Side-chain chemistry at a nanobody interface with glycine cleavage system H protein

A surface that mixes carboxylates with exposed nonpolar groups poses a chemical problem: a binder must cover the greasy patches while compensating any charged group that it cuts off from water. The site considered here, on the glycine cleavage system H protein, is such a surface, with glutamates and aspartates lying among aromatic and aliphatic side chains. All structures and outcomes below are computed, so each change in binding is a prediction and not a measurement.

Target sequence: MLKFTAEHEWLKFEGDIATVGITSHAAEQLGDLVFVELPEVGATFAKDGDAATVESVKAASDVYCPLDGEVVEINQAIVDDPSLVNSDPQGAGWFFKLKLSNAADAETLLDEAAYKELIA

Starting nanobody: EVQLVESGGGLVQPGGSLRLSCAASGFTFSDYKMSWVRQAPGKGLEWIGVILKSGSAYYNPSLKSLVTISRDNSKNTLYLQMNSLRAEDTATYYCARIPRSEDGGFQVLEKIWGQGTTVTVSS

Predicted complex (target, then binder):
């Protein structure tokens, strides 16, 4: 199940675990990334907590945690090579996996059609 | 008004070392991540690294053995230590302030830059 936020995050759900990343739209707005800061495994966040930061040479953005949860895995590959976020944002460019505090929170998120309309 | 002023550039021989400074004013320095970027003559911008509010620094992998970024929040100053300098390190070096989102979340914000200081590595 794939969901989106108005903050240009995508979430792919497998039970109560969500894989989180940023969309191709967000990556295009930033340009080629040079730095990604990820949270620590075991960190807990409320929705909208500052989870990650991305930088290009000329710009930066924060990335919020999209739902309440605990970080259970991070993608070290994008820390080592931030360009993966630009080239494969919904595949190799994933950021972290979140164990949801409440799996029903996924129902508050945008589906793909709604997200595509938001960014049109 | 936000100002960033780099200093410490000049002529240095190959193999030498140099410490650049970036004096910050017009904002609460300790609240911001800071970065160094360089531009060699006729080339594009090259990211050197970033230093977090905590003082932890992260670097361009191709430069990490040559540079150290540090900060002194009591002096509102960012530093770049460069060692074992080579002719290809000749460039204008800029400090930059990494923006913060006002409302949090995704917001593409441009960095604020200094005027730069020039380093020439030549025998």
């Amino acid at each position: 199940m794939l969901k989106f936020t108005a903050e240009h995050e995508w979430l792919k759900f497998e039970g109560d675990i969500a894989t989180v990343g940023i969309t191709s739209h967000a990556a295009e707005q930033l340009g080629d990334l040079v730095f990604v800061e990820l949270p620590e495994v075991g960190a807990t966040f409320a929705k909208d907590g500052d989870a990650a930061t991305v930088e290009s040479v000329k710009a930066a953005s924060d990335v919020y945690c999209p739902l309440d949860g605990e970080v259970v895995e991070i993608n070290q590959a994008i820390v080592d090579d931030p360009s993966l976020v630009n080239s494969d944002p919904q595949g190799a460019g994933w950021f972290f996996k979140l164990k949801l505090s409440n799996a029903a929170d996924a129902e508050t998120l945008l589906d793909e059609a709604a997200y595509k309309e938001l960014i049109a | 008004e936000v100002q960033l002023v780099e200093s410490g550039g000049g002529l240095v021989q190959p193999g030498g070392s140099l410490r650049l400074s970036c004096a910050a004013s017009g904002f609460t320095f300790s609240d911001y991540k800071m970065s160094w970027v360089r531009q060699a003559p006729g080339k594009g911008l090259e990211w050197i690294g970033v230093i977090l509010k905590s003082g932890s620094a992260y670097y361009n992998p191709s430069l990490k053995s040559l540079v150290t970024i540090s900060r002194d929040n009591s002096k509102n100053t960012l530093y770049l230590q460069m060692n074992s300098l080579r002719a290809e390190d000749t460039a204008t070096y800029y400090c930059a302030r990494i923006p913060r989102s006002e409302d949090g979340g995704f917001q593409v914000l441009e960095k604020i830059w200094g005027q730069g200081t020039t380093v020439t590595v030549s025998s």

Residues are numbered sequentially along each chain, not by an antibody scheme. At the start, the binder's CDR3 reaches from target Glu7 and His8 to the stretch between Glu55 and Tyr64. CDR1 and CDR2 meet target Glu37, while framework residues Leu45 and Trp47 rest against target Val57 and Phe35, respectively. Each trial edits the best design so far, called the working design, and is judged against it.

1. K33H + Q107S, in CDR1 and CDR3, gives a large predicted loss. Binder Lys33 begins with a salt bridge to target Glu37 and a hydrogen bond to Thr53, while binder Gln107 bonds through its backbone to target Ser61. The variant cannot be placed reliably on the target. A shorter, mostly neutral histidine could forfeit the salt bridge, but either edit may be responsible. Neither is kept.

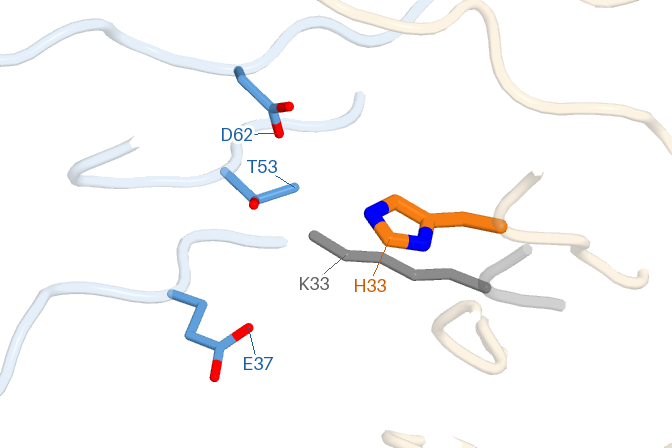
The K33H edit, with the old side chain in gray, the new one in orange, and target Glu37, Thr53 and Asp62 in blue. In every panel, a dashed line is a polar contact in that particular model; some don't hold up in repeat predictions, and the text doesn't count them.

2. With I98W + P99A + G105A, all in CDR3, the nanobody is far less likely to bind, by the model. In the working design, Ile98 lies against target Glu55, Pro99 touches target Ala60, and the Gly105 backbone bonds to target Tyr64. No dependable complex emerges after the edits. Added bulk and altered backbone flexibility could both disturb the loop, and the set is discarded.

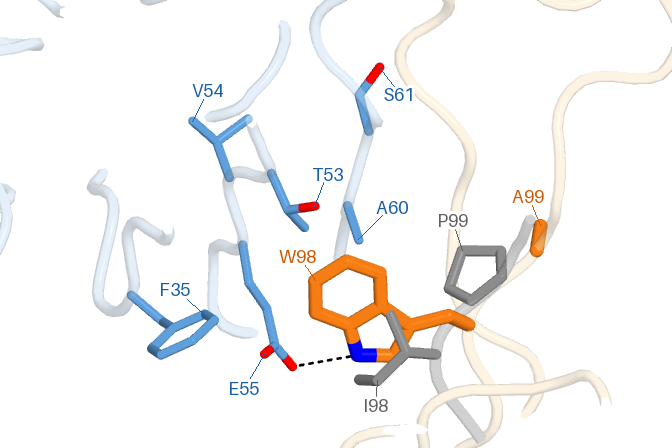
The I98W and P99A edits near target Phe35, Glu55 and Ala60.

3. V50I + Q107L, in CDR2 and CDR3, makes the modelled interaction weaker. Binder Ile50 retains valine's contact with target Phe35 but not with Glu55, and Leu107 exchanges the backbone bond to target Ser61 for packing against His8. New contacts form, including a salt bridge from binder Lys33 to target Asp62, but binder Phe106 parts from target Ala26 and Leu30. The more hydrophobic pair seems to shift the fit unfavorably and is dropped.

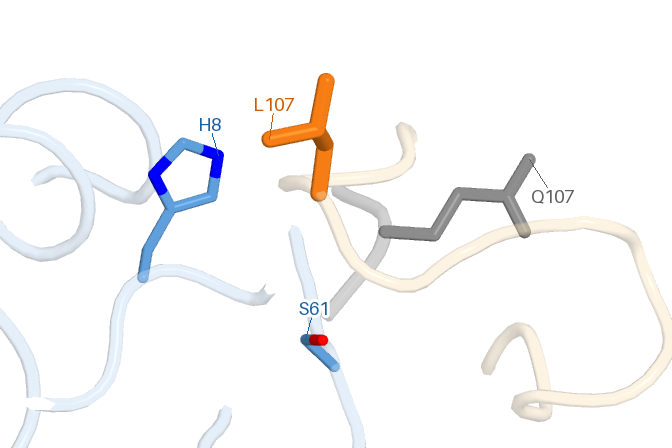
The Q107L edit with target His8 and Ser61.

4. Q107R alone brings a large predicted loss. The glutamine's bond to target Ser61 uses main-chain atoms that arginine also has, yet the variant finds no convincing bound arrangement. The contacts do not explain this, although an acidic site evidently does not guarantee a reward for positive charge. Gln107 stays.

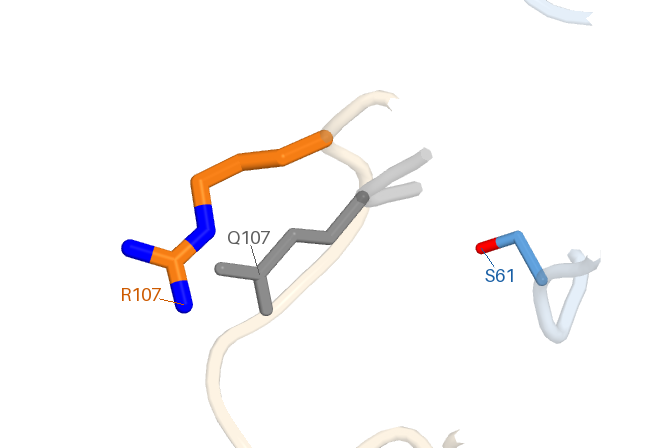
The Q107R edit beside target Ser61.

5. L52R, in CDR2, leaves predicted binding about the same. Arginine replaces leucine's packing against target Glu37 with a salt bridge. Binder Lys33, however, gives up its own bridge to Glu37 and pairs with target Asp62, and binder Gln107 loses its bond to target Ser61. Interactions appear to be redistributed without net benefit, so the working design is unchanged.

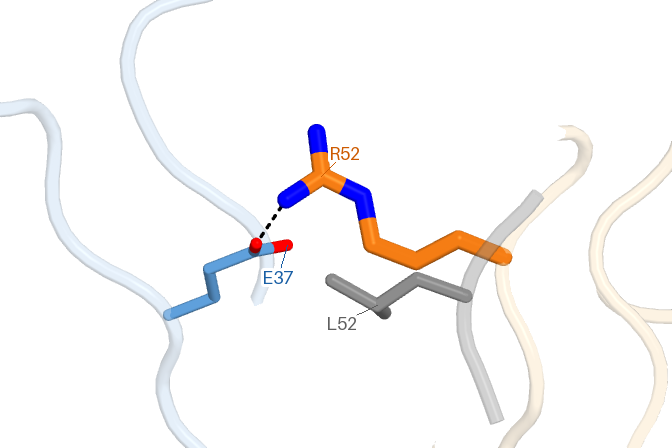
The L52R edit beside target Glu37.

6. After V108I, in CDR3, the design is less likely to bind, by the model. Valine and isoleucine both touch Gln29 and Leu30 on a target helix, so the contacts offer no explanation. Possibly the space against the helix is too snug for another methylene group. Valine is retained.

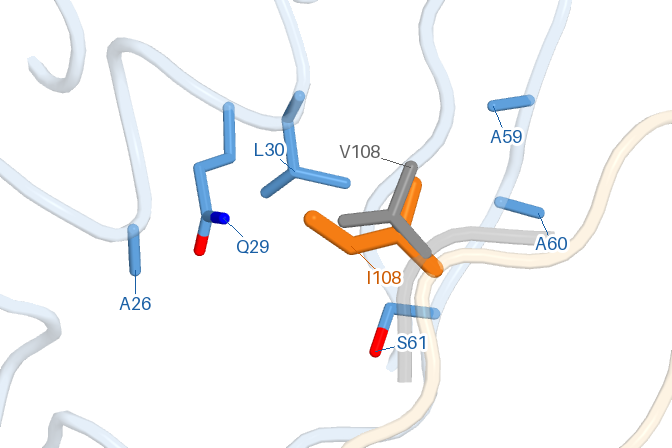
The V108I edit near target Ala26, Gln29 and Leu30.

7. G105S, in CDR3, yields a predicted gain. Glycine's backbone bond to target Tyr64 disappears, and serine only grazes Glu7 and Tyr64. Meanwhile binder Ser101 gains a hydrogen bond to that tyrosine, and binder Phe106 loses contact with target Leu30 and Ser61. Because the new side chain does so little directly, the benefit may come from a change in loop shape or flexibility. Ser105 enters the working design.

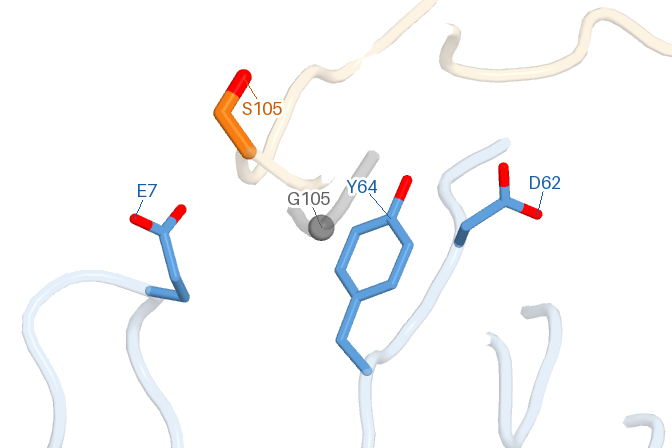
The G105S edit with target Glu7, Asp62 and Tyr64.

8. The CDR3 pair S105W + L109W makes the modelled interaction much weaker. Beforehand, binder Ser105 sits at the edge of contact, and Leu109 shares a main-chain hydrogen bond with target Ala60. Afterwards there is no trustworthy structure to inspect. Two indole rings may be more than the loop can accommodate against the target, though their effects cannot be separated. Both are rejected.

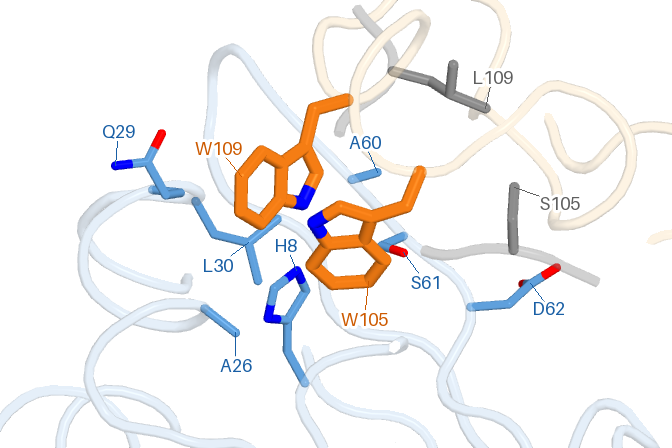
The S105W and L109W edits near target His8, Leu30, Ala60 and Asp62.

9. Q107R, now in the presence of Ser105, again produces a large predicted loss. Where glutamine's backbone bonds to target Ser61, the arginine variant has no reliably defined contacts. The nearby serine does not make the edit tolerable, and glutamine remains.

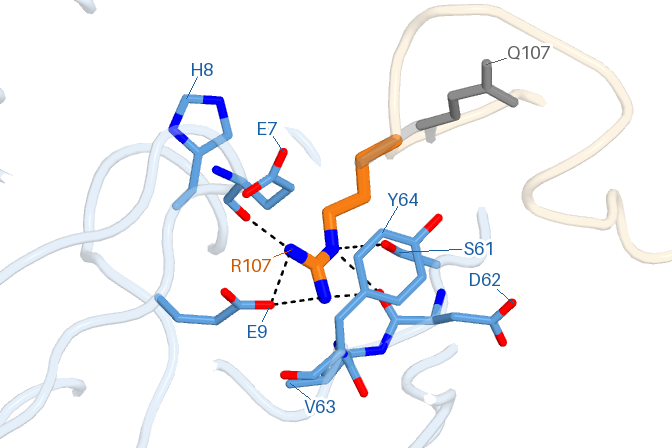
The Q107R edit among target Glu7, His8, Ser61 and Asp62.

10. D103R, in CDR3, makes the nanobody more likely to bind, by the model. Asp103 has no persistent partner in the working design, whereas arginine hydrogen-bonds to the backbone of target Asp48 and lies against Tyr64. Binder Ser101 gains bonds to target Asp62 and Tyr64, and the backbone of binder Glu102 also bonds to Tyr64. A long cationic side chain plausibly suits this acidic, aromatic patch better than a short anion. The edit is carried forward.

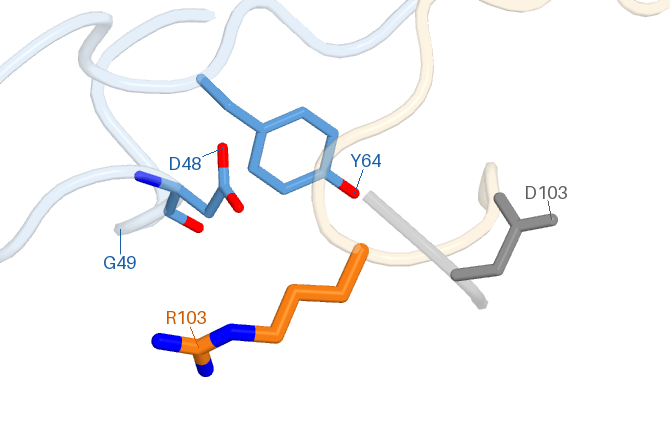
The D103R edit with target Asp48, Gly49 and Tyr64.

11. Q107R, with both Arg103 and Ser105 present, gives a predicted loss, though a smaller one than before. This time the complex is defined, and arginine preserves the backbone bond to target Ser61. The penalty therefore seems to lie elsewhere, perhaps in side-chain bulk or desolvation. The working design keeps Gln107.

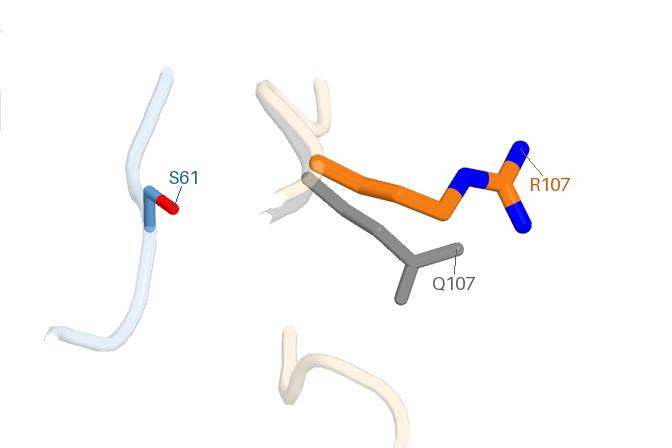
The Q107R edit and target Ser61.

12. With L52H, in CDR2, the modelled interaction is essentially unchanged. Histidine hydrogen-bonds to target Glu37 where leucine merely packs, but binder Lys33 loses its salt bridge there. Contacts from binder Ile98 to target Glu55 and from the Ser101 backbone to target Tyr64 also lapse. As with arginine, the new partner for Glu37 may simply displace the old one. The edit is not adopted.

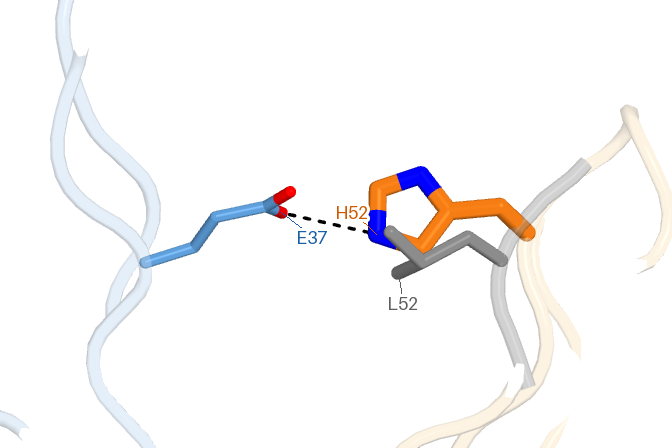
The L52H edit beside target Glu37.

13. L52D + S101G, in CDR2 and CDR3, results in a predicted gain. The contacts do not account for it. Asp52 replaces leucine's packing with a like charge near target Glu37, and Gly101 keeps a backbone bond to target Asp62 while losing serine's other bonds to Asp62 and Tyr64. Binder Lys33 might buffer the repulsion, or glycine might relax the loop, but neither edit is tested alone. Both join the working design.

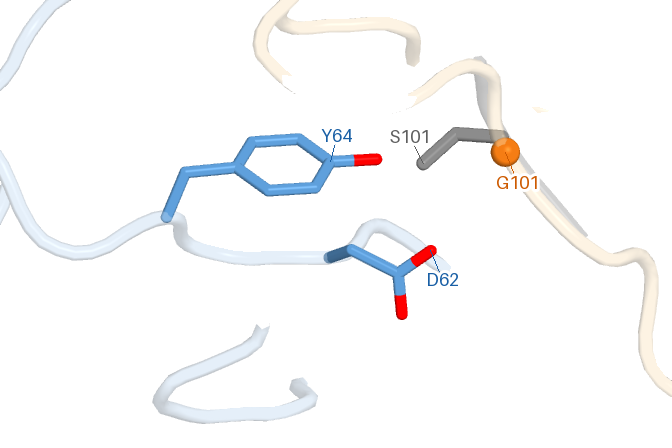
The S101G edit with target Asp62 and Tyr64.

14. F106L + L109W + K111F, all in CDR3, leaves the design much less likely to bind, by the model. Binder Phe106 normally nestles against target Glu7, His8 and Ala26, and Leu109 pairs its backbone with that of target Ala60. Binder Lys111 forms a salt bridge with target Glu55 and hydrogen-bonds to the adjoining loop backbone. The variant cannot be positioned with any certainty. Removing a well-packed ring and a well-paired charge while adding bulk offers several possible causes, and none of the edits is kept.

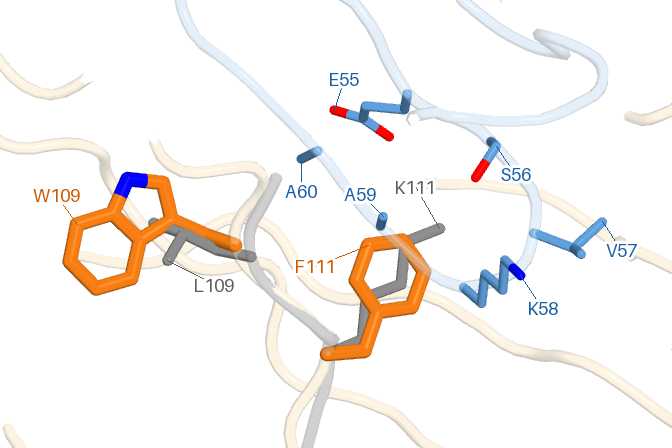
The L109W and K111F edits along target Glu55 to Ala60.

15. Under K33Y + G101S + E102P, spanning CDR1 and CDR3, the modelled interaction gets stronger. Tyr33 replaces the salt bridge to target Glu37 with a hydrogen bond and packing. The restored Ser101 recovers bonds to target Asp62 and Tyr64, while Pro102 loses glutamate's backbone bond to Tyr64 and scarcely reaches it. Binder Phe106 adds contact with target Val63. Proline may stiffen the loop, and it removes a negative charge near an acidic surface, but the credit cannot be divided. All three edits are retained.

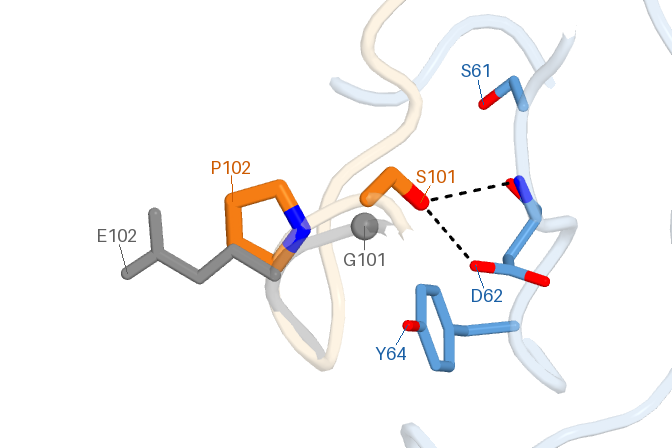
The G101S and E102P edits with target Ser61, Asp62 and Tyr64.

16. R103E + S105G + K111F, in CDR3, causes a large predicted loss. Glu103 bonds through its backbone to target Tyr64 but lacks arginine's packing against Asp48 and Tyr64, and Gly105, like serine, makes only glancing contact. Phe111 preserves the packing on target Val57 to Ala59 and the main-chain bond to Lys58, but loses the salt bridge to Glu55 and the bonds to the Ser56 and Val57 backbone. Loss of the lysine's ammonium group is a plausible cause, although the other edits also remove earlier gains. The working design stands.

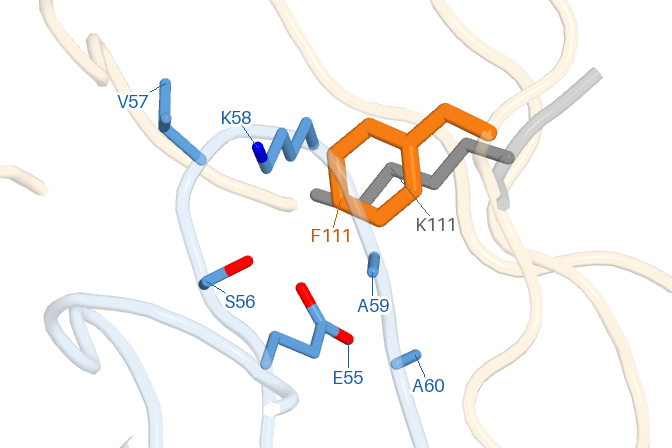
The K111F edit near target Glu55, Ser56, Val57 and Lys58.

The best design overall is that of trial 15. It carries K33Y + L52D + E102P + D103R + G105S, has a confidently modelled interface, and shows a large predicted gain over the start.

Final nanobody: EVQLVESGGGLVQPGGSLRLSCAASGFTFSDYYMSWVRQAPGKGLEWIGVIDKSGSAYYNPSLKSLVTISRDNSKNTLYLQMNSLRAEDTATYYCARIPRSPRGSFQVLEKIWGQGTTVTVSS

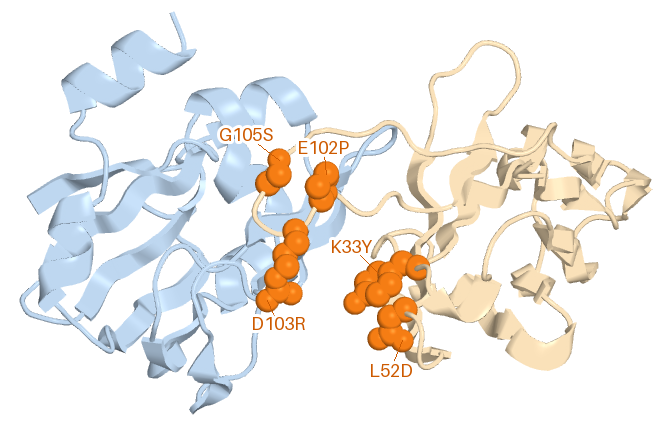
The whole final complex, with the target in pale blue, the binder in pale orange, and side chains that differ from the start as orange spheres.

The predictions favor a binder whose CDR3 carries most of the interface. An aromatic Phe106 covers the patch around target His8, Ala26 and Leu30, and a cationic Lys111 meets target Glu55 and the neighboring loop, although both are varied only alongside other edits. Binder Ser101, Gln107 and Leu109 supply hydrogen bonds along the strand from target Ala60 to Tyr64. Outside CDR3, binder Trp47, Val50 and Tyr58 pack around target Phe35, and Leu45 covers target Val57. The clearest preferences, each isolated by a single edit, are for arginine over aspartate at binder position 103 and serine over glycine at 105. Binder Tyr33, Asp52 and Pro102 are supported only in combination.

The predictions argue against arginine at binder position 107, isoleucine in place of Val108, and combinations that put tryptophan into CDR3 or replace Lys111 with phenylalanine. Offering target Glu37 an arginine or histidine at binder position 52 brings no predicted benefit while Lys33 is present. On this acidic site, positive charge is favored only in particular places, and fit appears to matter as much as sign.